Researcher: A glutamate on a strand of the chemotaxis protein CheW lies against the helix of a 76-residue minibinder, marking the site we are discussing.

The target sequence is: METASVSGAYLTFLLGDEKFAVHVDNVQEVVELNQITKVPNTPDYMLGIINLRGRVLPLLDTRLKLGLPAGERTSKNRILILEIAEADEKTIQIGAIVDVAREVVEINMQQIQKPADIDSYRHSTPVTGIVNNQGDITMIIDINKVFSTADISIVNEF

The starting binder is: MPSDWELIGVLKLFQVLPPKKLAKIARLLRLAMKSNQPRDIAVTTRVRYEYEGDRPYYRIEAWKRPMTPAELEAAQ

The two are predicted to dock like this:
Amino acid sequence: METASVSGAYLTFLLGDEKFAVHVDNVQEVVELNQITKVPNTPDYMLGIINLRGRVLPLLDTRLKLGLPAGERTSKNRILILEIAEADEKTIQIGAIVDVAREVVEINMQQIQKPADIDSYRHSTPVTGIVNNQGDITMIIDINKVFSTADISIVNEF
Amino acid sequence: MPSDWELIGVLKLFQVLPPKKLAKIARLLRLAMKSNQPRDIAVTTRVRYEYEGDRPYYRIEAWKRPMTPAELEAAQ
Repeated sequence: METASVSGAYLTFLLGDEKFAVHVDNVQEVVELNQITKVPNTPDYMLGIINLRGRVLPLLDTRLKLGLPAGERTSKNRILILEIAEADEKTIQIGAIVDVAREVVEINMQQIQKPADIDSYRHSTPVTGIVNNQGDITMIIDINKVFSTADISIVNEF
Repeated sequence: MPSDWELIGVLKLFQVLPPKKLAKIARLLRLAMKSNQPRDIAVTTRVRYEYEGDRPYYRIEAWKRPMTPAELEAAQ
């Protein structure tokens, strides 16, 4: 059974030199890096908390969650405000740092190639599809597989 | 668009969308495209309803121009 991504509008972004896409339904906003309040005794990918117009949100490093190097902070870094699924159809919001927010594109499911099927132990990988536009590769991700409720349980206690 | 604006992106959406979702998509496009510009460049989006043959779609255009002196002062 093929894993199908949904046709629709996707926000594209870079982590390092790699291009990724996430469905816009999971993205509430794109904002600039702001003051980060560090939270002690947290994993490296938990950068701290941020204040977005009075709301306190955890800030997570998308690069580190995907096993990529964090790199140096630049003026092009952006925070994607994402909605993450929680139990019982609830959602919570997090901030996810990316290297560059690029654009919004329409992706039809006919353009989407499934990731390599040979490696079945990777069926839980966050990359759910690949779009190849004349050698320009975009990896479609499921943010609920990148970020889990365990990643954010520390902030929920505050 | 006035002559000092330059088109930098076009998104075509062939879906039927609620106005609030369409506005959100246009906002996300504007914010993403702005992030790719130098700080002294203004970016905006414009939504049009158009046809490709008999098939209607929303055309969301992203445009840029240099910021005015007032805009630059406000952005500091």

How do they meet?

Modeller: That glutamate is target E103. The binder's first helix lies across target V24 to V30 and A101 to V104, while its first strand rests on target V104 to E106. All structures and outcomes here are computed, and no experiment supports the verdicts on binding. Each candidate makes swaps in the incumbent, the best binder so far.

Researcher: What does N36→M, in the first helix, do?

Modeller: It is predicted to weaken binding greatly. N36 hydrogen-bonds to the backbone of target A101 and R102. Methionine's side chain cannot replace those bonds, which may be why the binder has no reliable placement.

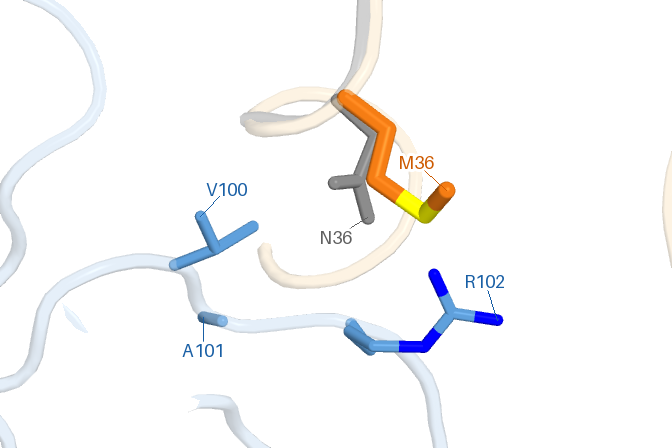
N36→M overlaid on the earlier pose by target V100, A101 and R102, with the old side chain gray, the new orange and target residues blue. Here and below, any dashes link polar atoms that lie close in one sampled model; the description keeps to bonds found in a majority of the models.

Researcher: And L31→E, on the same helix?

Modeller: The calculation strongly disfavors it. L31 rests against target V30, and with glutamate the docking becomes uncertain. A carboxylate is probably a poor partner for that nonpolar side chain.

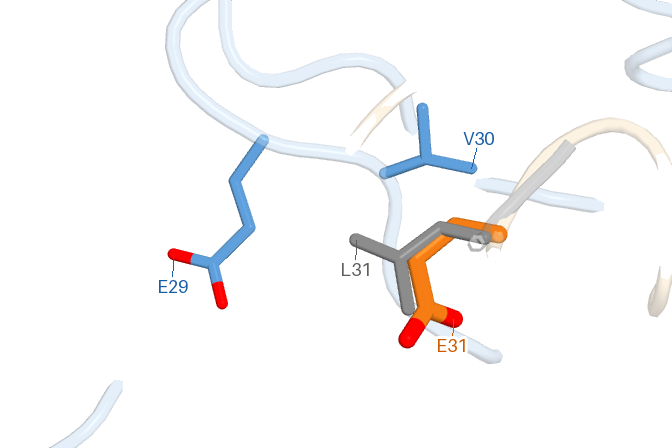
L31→E overlaid on the earlier pose, beside target E29 and V30.

Researcher: What about its neighbour, A32→Y?

Modeller: The predicted effect is strongly negative. A32 tucks against target A101, R102 and E103, while the tyrosine version finds no convincing fit. The ring likely needs far more room than the methyl group occupies.

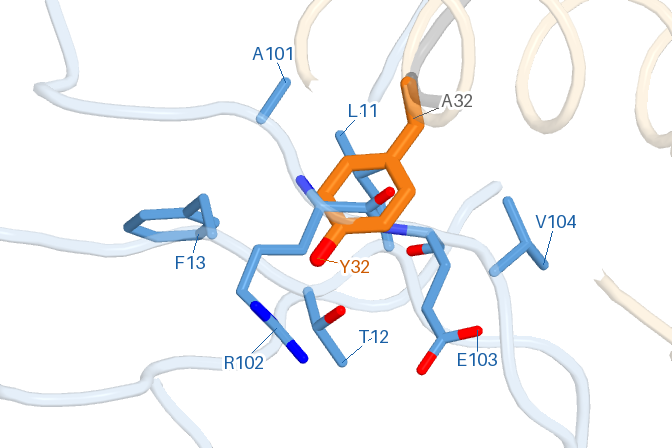
A32→Y overlaid on the earlier pose, near target L11 and A101 to V104.

Researcher: How does L13→A + L28→R + L29→V fare?

Modeller: It is predicted to be deleterious. Strand residue L13 touches target E106; in the helix, L28 meets target V24, V27 and E29, and L29 meets target E103 and V104. No dependable arrangement remains. Lost nonpolar surface or added charge could be responsible, but the swaps cannot be judged separately.

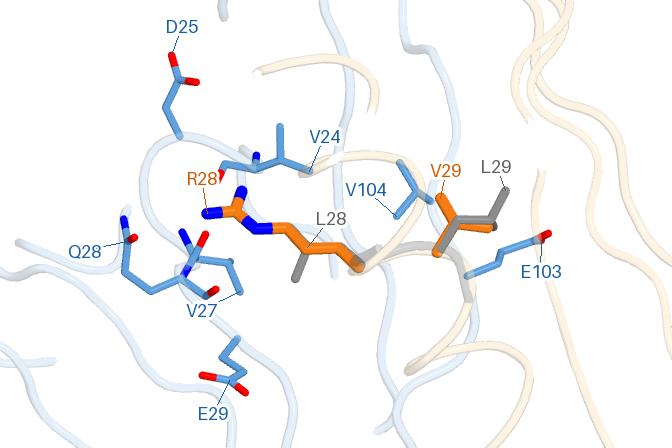
L28→R + L29→V overlaid on the earlier pose, near target V24, V27, E29, E103 and V104.

Researcher: And L11→R + Q15→K + N36→Q?

Modeller: The modelled interface improves, and this becomes the incumbent. On the binder's strand, R11 trades leucine's packing against target V104 to E106 for a salt bridge to target E103. Loop residue 15 only grazes the target, before and after. Q36 keeps asparagine's hydrogen bonds and, being longer, also lies against target V100 and R102. The backbone of binder F14 gains a hydrogen bond to target E106, while binder A32 leaves target E103. No single swap can claim the gain.

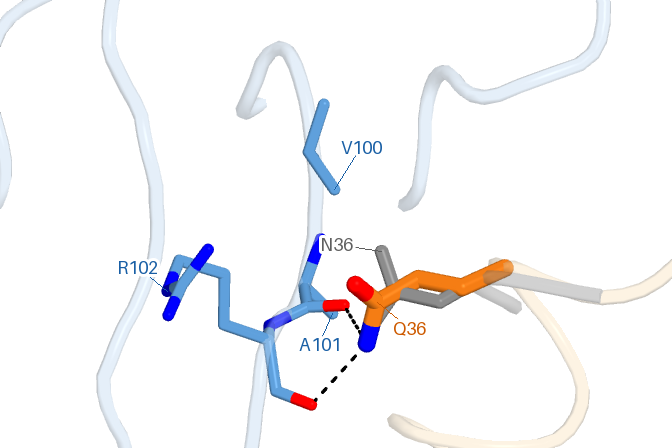
N36→Q beside target V100, A101 and R102.

Researcher: What happens with L31→Y?

Modeller: It is disfavored by the calculation. The binder sits differently, and tyrosine makes no lasting contact where leucine meets target V30. The ring may be the wrong shape for that spot.

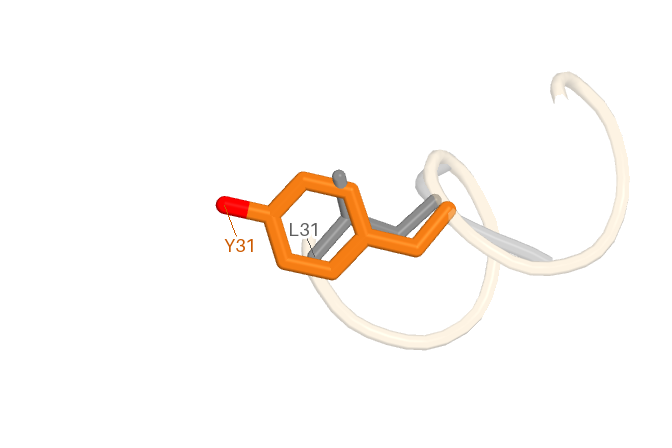
L31→Y with the old binder overlaid on the new pose and no target residue near enough to draw.

Researcher: And R39→K, in a loop?

Modeller: It is predicted to be neutral, so R39 stays. Arginine forms a salt bridge with target E32, which lysine hardly reaches. That pairing apparently contributes little.

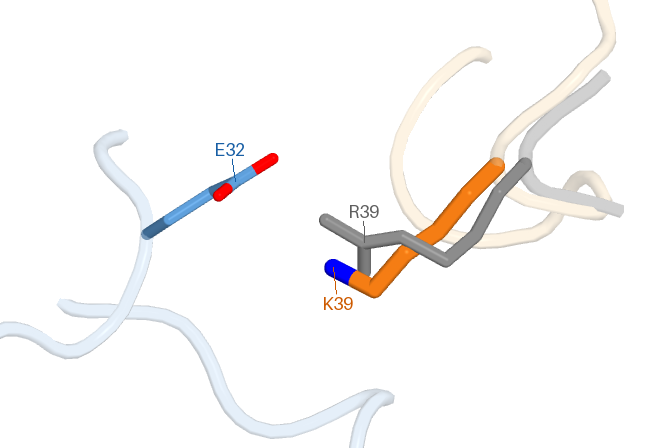
R39→K beside target E32.

Researcher: What about R46→E, on the second strand?

Modeller: The predicted effect is positive, and E46 is carried forward. Neither side chain touches the target consistently. Elsewhere, the backbone of binder S35 gains a hydrogen bond to target R78, and binder A32 loses contact with target R102. The charge reversal may act indirectly, but the contacts do not explain how.

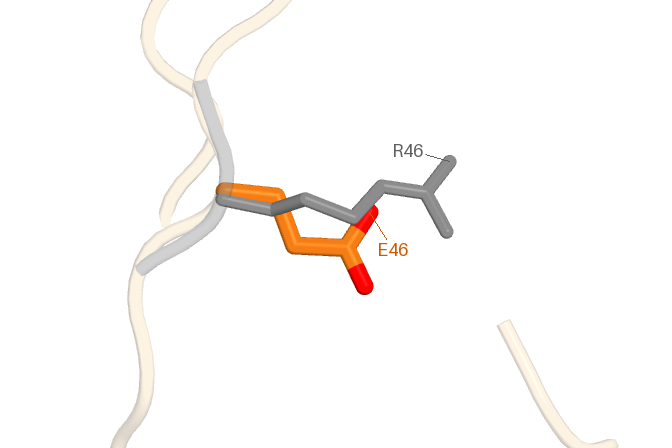
R46→E, with no target residue near enough to draw.

Researcher: Back on the helix, what does L29→K do?

Modeller: The modelled interface deteriorates sharply. Lysine still touches target V104 and turns the packing against target E103 into a salt bridge. Binder R11 gains contact with target V105, but binder F14 and S35 lose the hydrogen bonds from their backbones, and binder Q36 leaves target V100. A charge pair seems a poor substitute for leucine's fit.

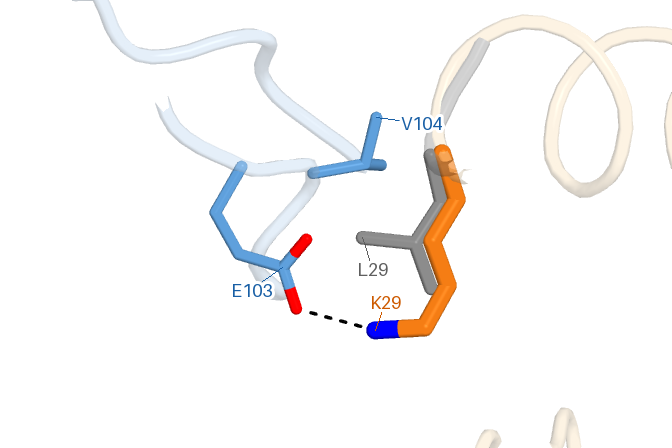
L29→K beside target E103 and V104.

Researcher: And A32→M?

Modeller: It is predicted to be highly deleterious. Alanine sits against target A101, and methionine leaves the binder without a settled position. Even a flexible side chain appears too large here.

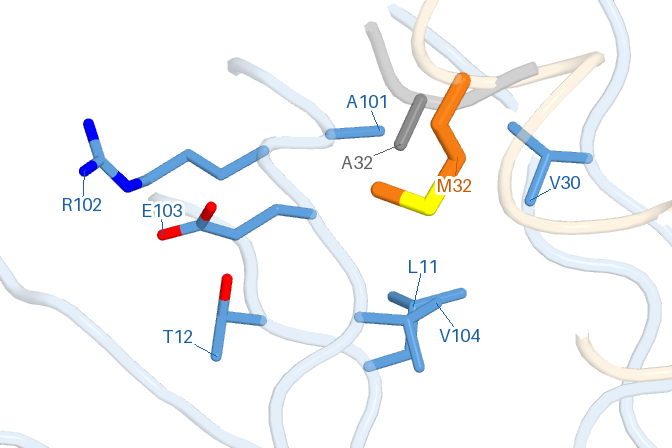
A32→M among target L11, V30 and A101 to V104.

Researcher: How about F14→R + A32→W + S35→D?

Modeller: That is predicted to weaken binding severely. In the incumbent, F14 bonds through its backbone to target E106, A32 touches target A101, and S35 engages target R78 and the backbone of target A101. The candidate cannot be placed with confidence. Crowding by tryptophan would fit the other results at 32, though either accompanying swap may contribute.

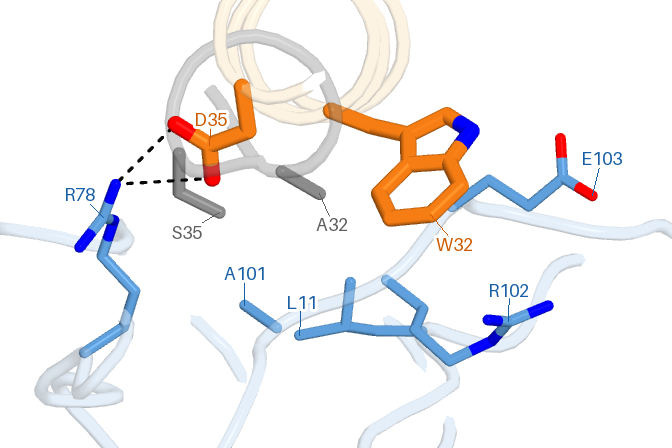
A32→W + S35→D near target L11, R78 and A101 to E103.

Researcher: What does S35→F do by itself?

Modeller: The calculation disfavors it heavily. This helix serine nestles against target R78 and hydrogen-bonds to the backbone of target A101. Phenylalanine removes the hydroxyl and adds bulk, and either could explain why no trustworthy arrangement emerges.

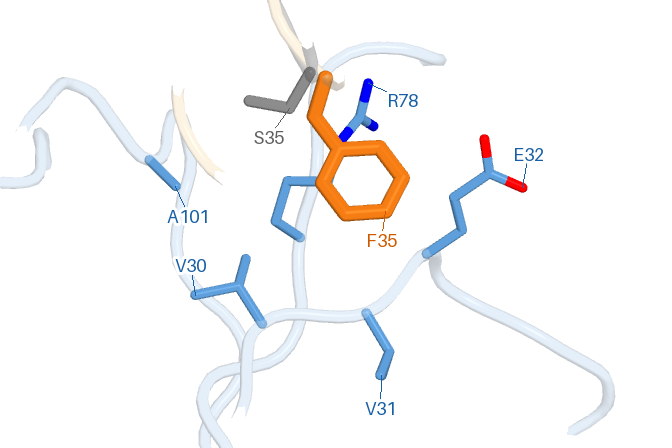
S35→F near target V30, E32, R78 and A101.

Researcher: And K21→R, earlier in the helix?

Modeller: The predicted effect is negative. Both residues form a salt bridge with target D25, but binder F14 loses its bond to target E106, and binder I25 leaves target V24. Accommodating the larger charged group may shift the binder.

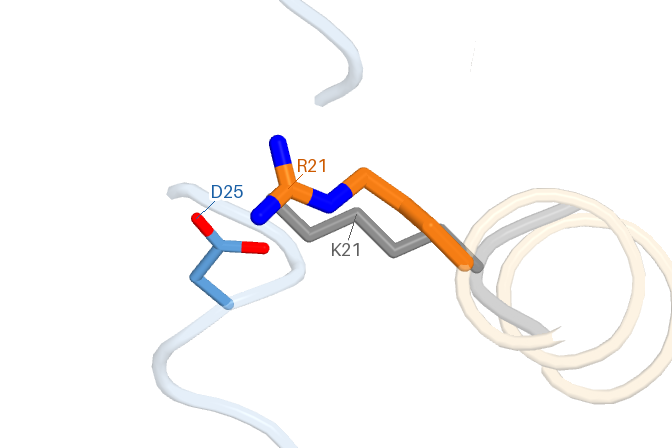
K21→R beside target D25.

Researcher: What about R11→I + L28→F + L29→R?

Modeller: The modelled interface deteriorates greatly. Isoleucine cannot reproduce R11's salt bridge to target E103 or its bond to the backbone of target V104. The helix also gives up the leucines covering target V24, V27 and V104. With the docking unresolved and the swaps combined, the cause stays open.

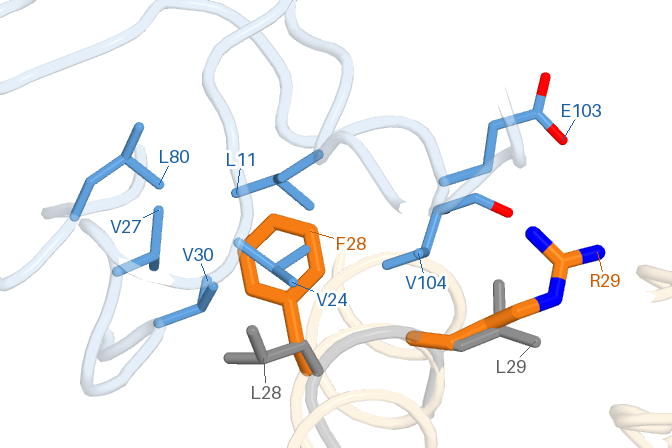
L28→F + L29→R overlaid on the earlier pose, near target V24, V27, V30, E103 and V104.

Researcher: And L13→W + R27→K + L31→V?

Modeller: It is predicted to weaken binding. W13 spreads over target V104 to E106 and hydrogen-bonds to that glutamate, which also gains a salt bridge from binder K15. Valine still touches target V30. However, K27 lacks arginine's bond to the backbone of target Q28, binder F14 and S35 lose the bonds from their backbones, and binder I25 leaves target V24. The gains seem not to repay these losses.

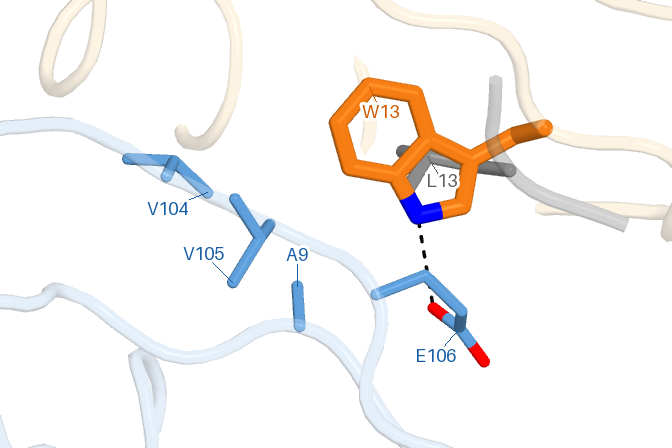
L13→W beside target A9, V104, V105 and E106.

Researcher: How does A32→V fare?

Modeller: It is disfavored by the calculation. Valine reaches beyond target A101 to target L11, R102 and E103, and binder K24 gains a bond to the backbone of target D25. Yet binder S35 loses its bond to target A101, while binder L29 and Q36 part from target E103 and V100, respectively. The extra methyl groups probably prop the helix away.

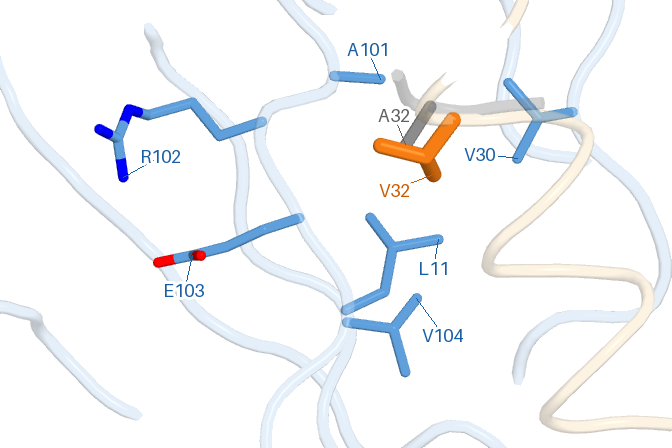
A32→V among target L11, V30 and A101 to V104.

Researcher: And L29→I?

Modeller: The predicted effect is strongly negative. Isoleucine keeps contact with target V104 but loses target E103. Binder F14 loses its hydrogen bond, and binder A32 and Q36 lift off target A101 and V100, respectively. Isoleucine is just as large and nonpolar but branches nearer the backbone, so shape seems decisive, as the lysine result also suggests.

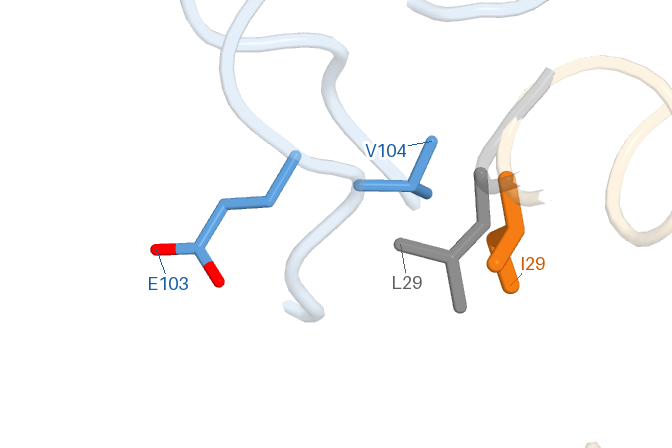
L29→I beside target E103 and V104.

Researcher: What does G9→N, on the first strand, do?

Modeller: It is predicted to strengthen binding, and it joins the incumbent. Glycine makes no lasting contact, whereas asparagine's amide hydrogen-bonds to target E103. Binder R11 also gains packing against target V105, and the backbone of binder K15 bonds to target E106. The new link may help seat the strand.

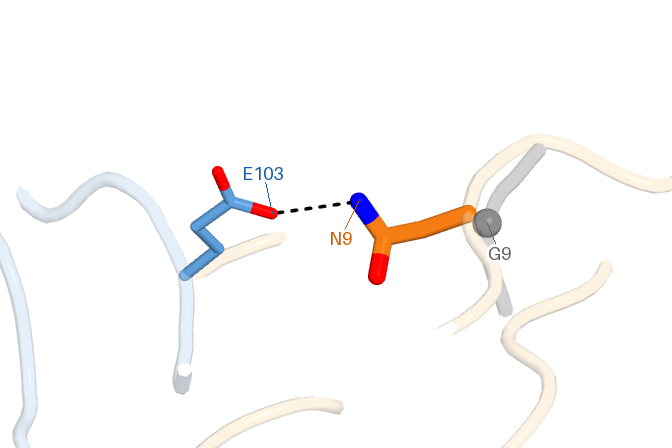
G9→N beside target E103.

Researcher: And R11→L?

Modeller: It is predicted to be beneficial and is kept. The restored leucine gives up the salt bridge to target E103 but covers target V104 as well as V105. Binder Q36 regains packing against target R102, although binder K15 loses its bond to target E106 and binder I25 leaves target V104. With binder N9 already engaging the glutamate, nonpolar packing may be worth more here. Arginine may also never have been the helpful part of its triple swap.

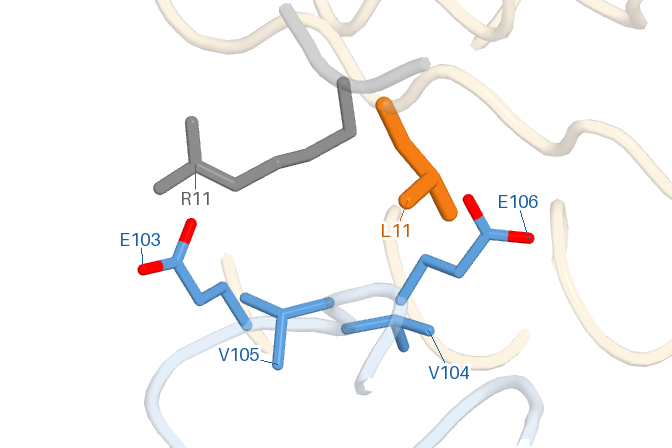
R11→L beside target E103 to E106.

Researcher: Which design comes out best overall?

Modeller: This incumbent, which differs from the start by G9→N + Q15→K + N36→Q + R46→E. The calculation favors it over the start by a wide margin and models its interface with confidence.

Its sequence is: MPSDWELINVLKLFKVLPPKKLAKIARLLRLAMKSQQPRDIAVTTEVRYEYEGDRPYYRIEAWKRPMTPAELEAAQ

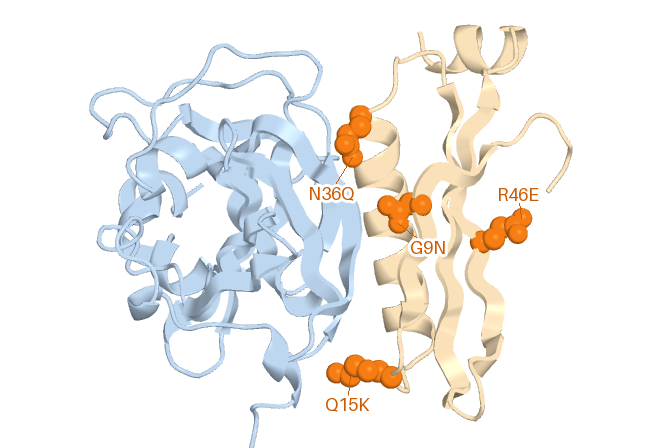
The final complex, with the target pale blue, the binder pale orange and side chains that differ from the start as orange spheres.

Researcher: So what does this target want from a binder?

Modeller: The predictions favor a closely seated helix. Binder L28 and L31 cover target V24, V27 and V30, and position 29 prefers leucine specifically against target E103 and V104. Alanine at 32 and serine at 35 suit the apparently tight space by target A101, and an amide at 36 bonds to the backbone of target A101 and R102. Binder K21 pairs with target D25, while binder K24 and R27 reach the target's backbone, though neither is tested alone.

On the first strand, they favor asparagine at 9 for target E103 and, alongside it, leucine at 11 for target V104 and V105. Glutamate at 46 is favored for unclear reasons. They argue against bulk at 32 or 35, glutamate or tyrosine at 31, and losing the amide at 36. Even conservative swaps at 21 and 29 are disfavored, and a new salt bridge is no assurance of better predicted binding when neighbouring contacts come apart.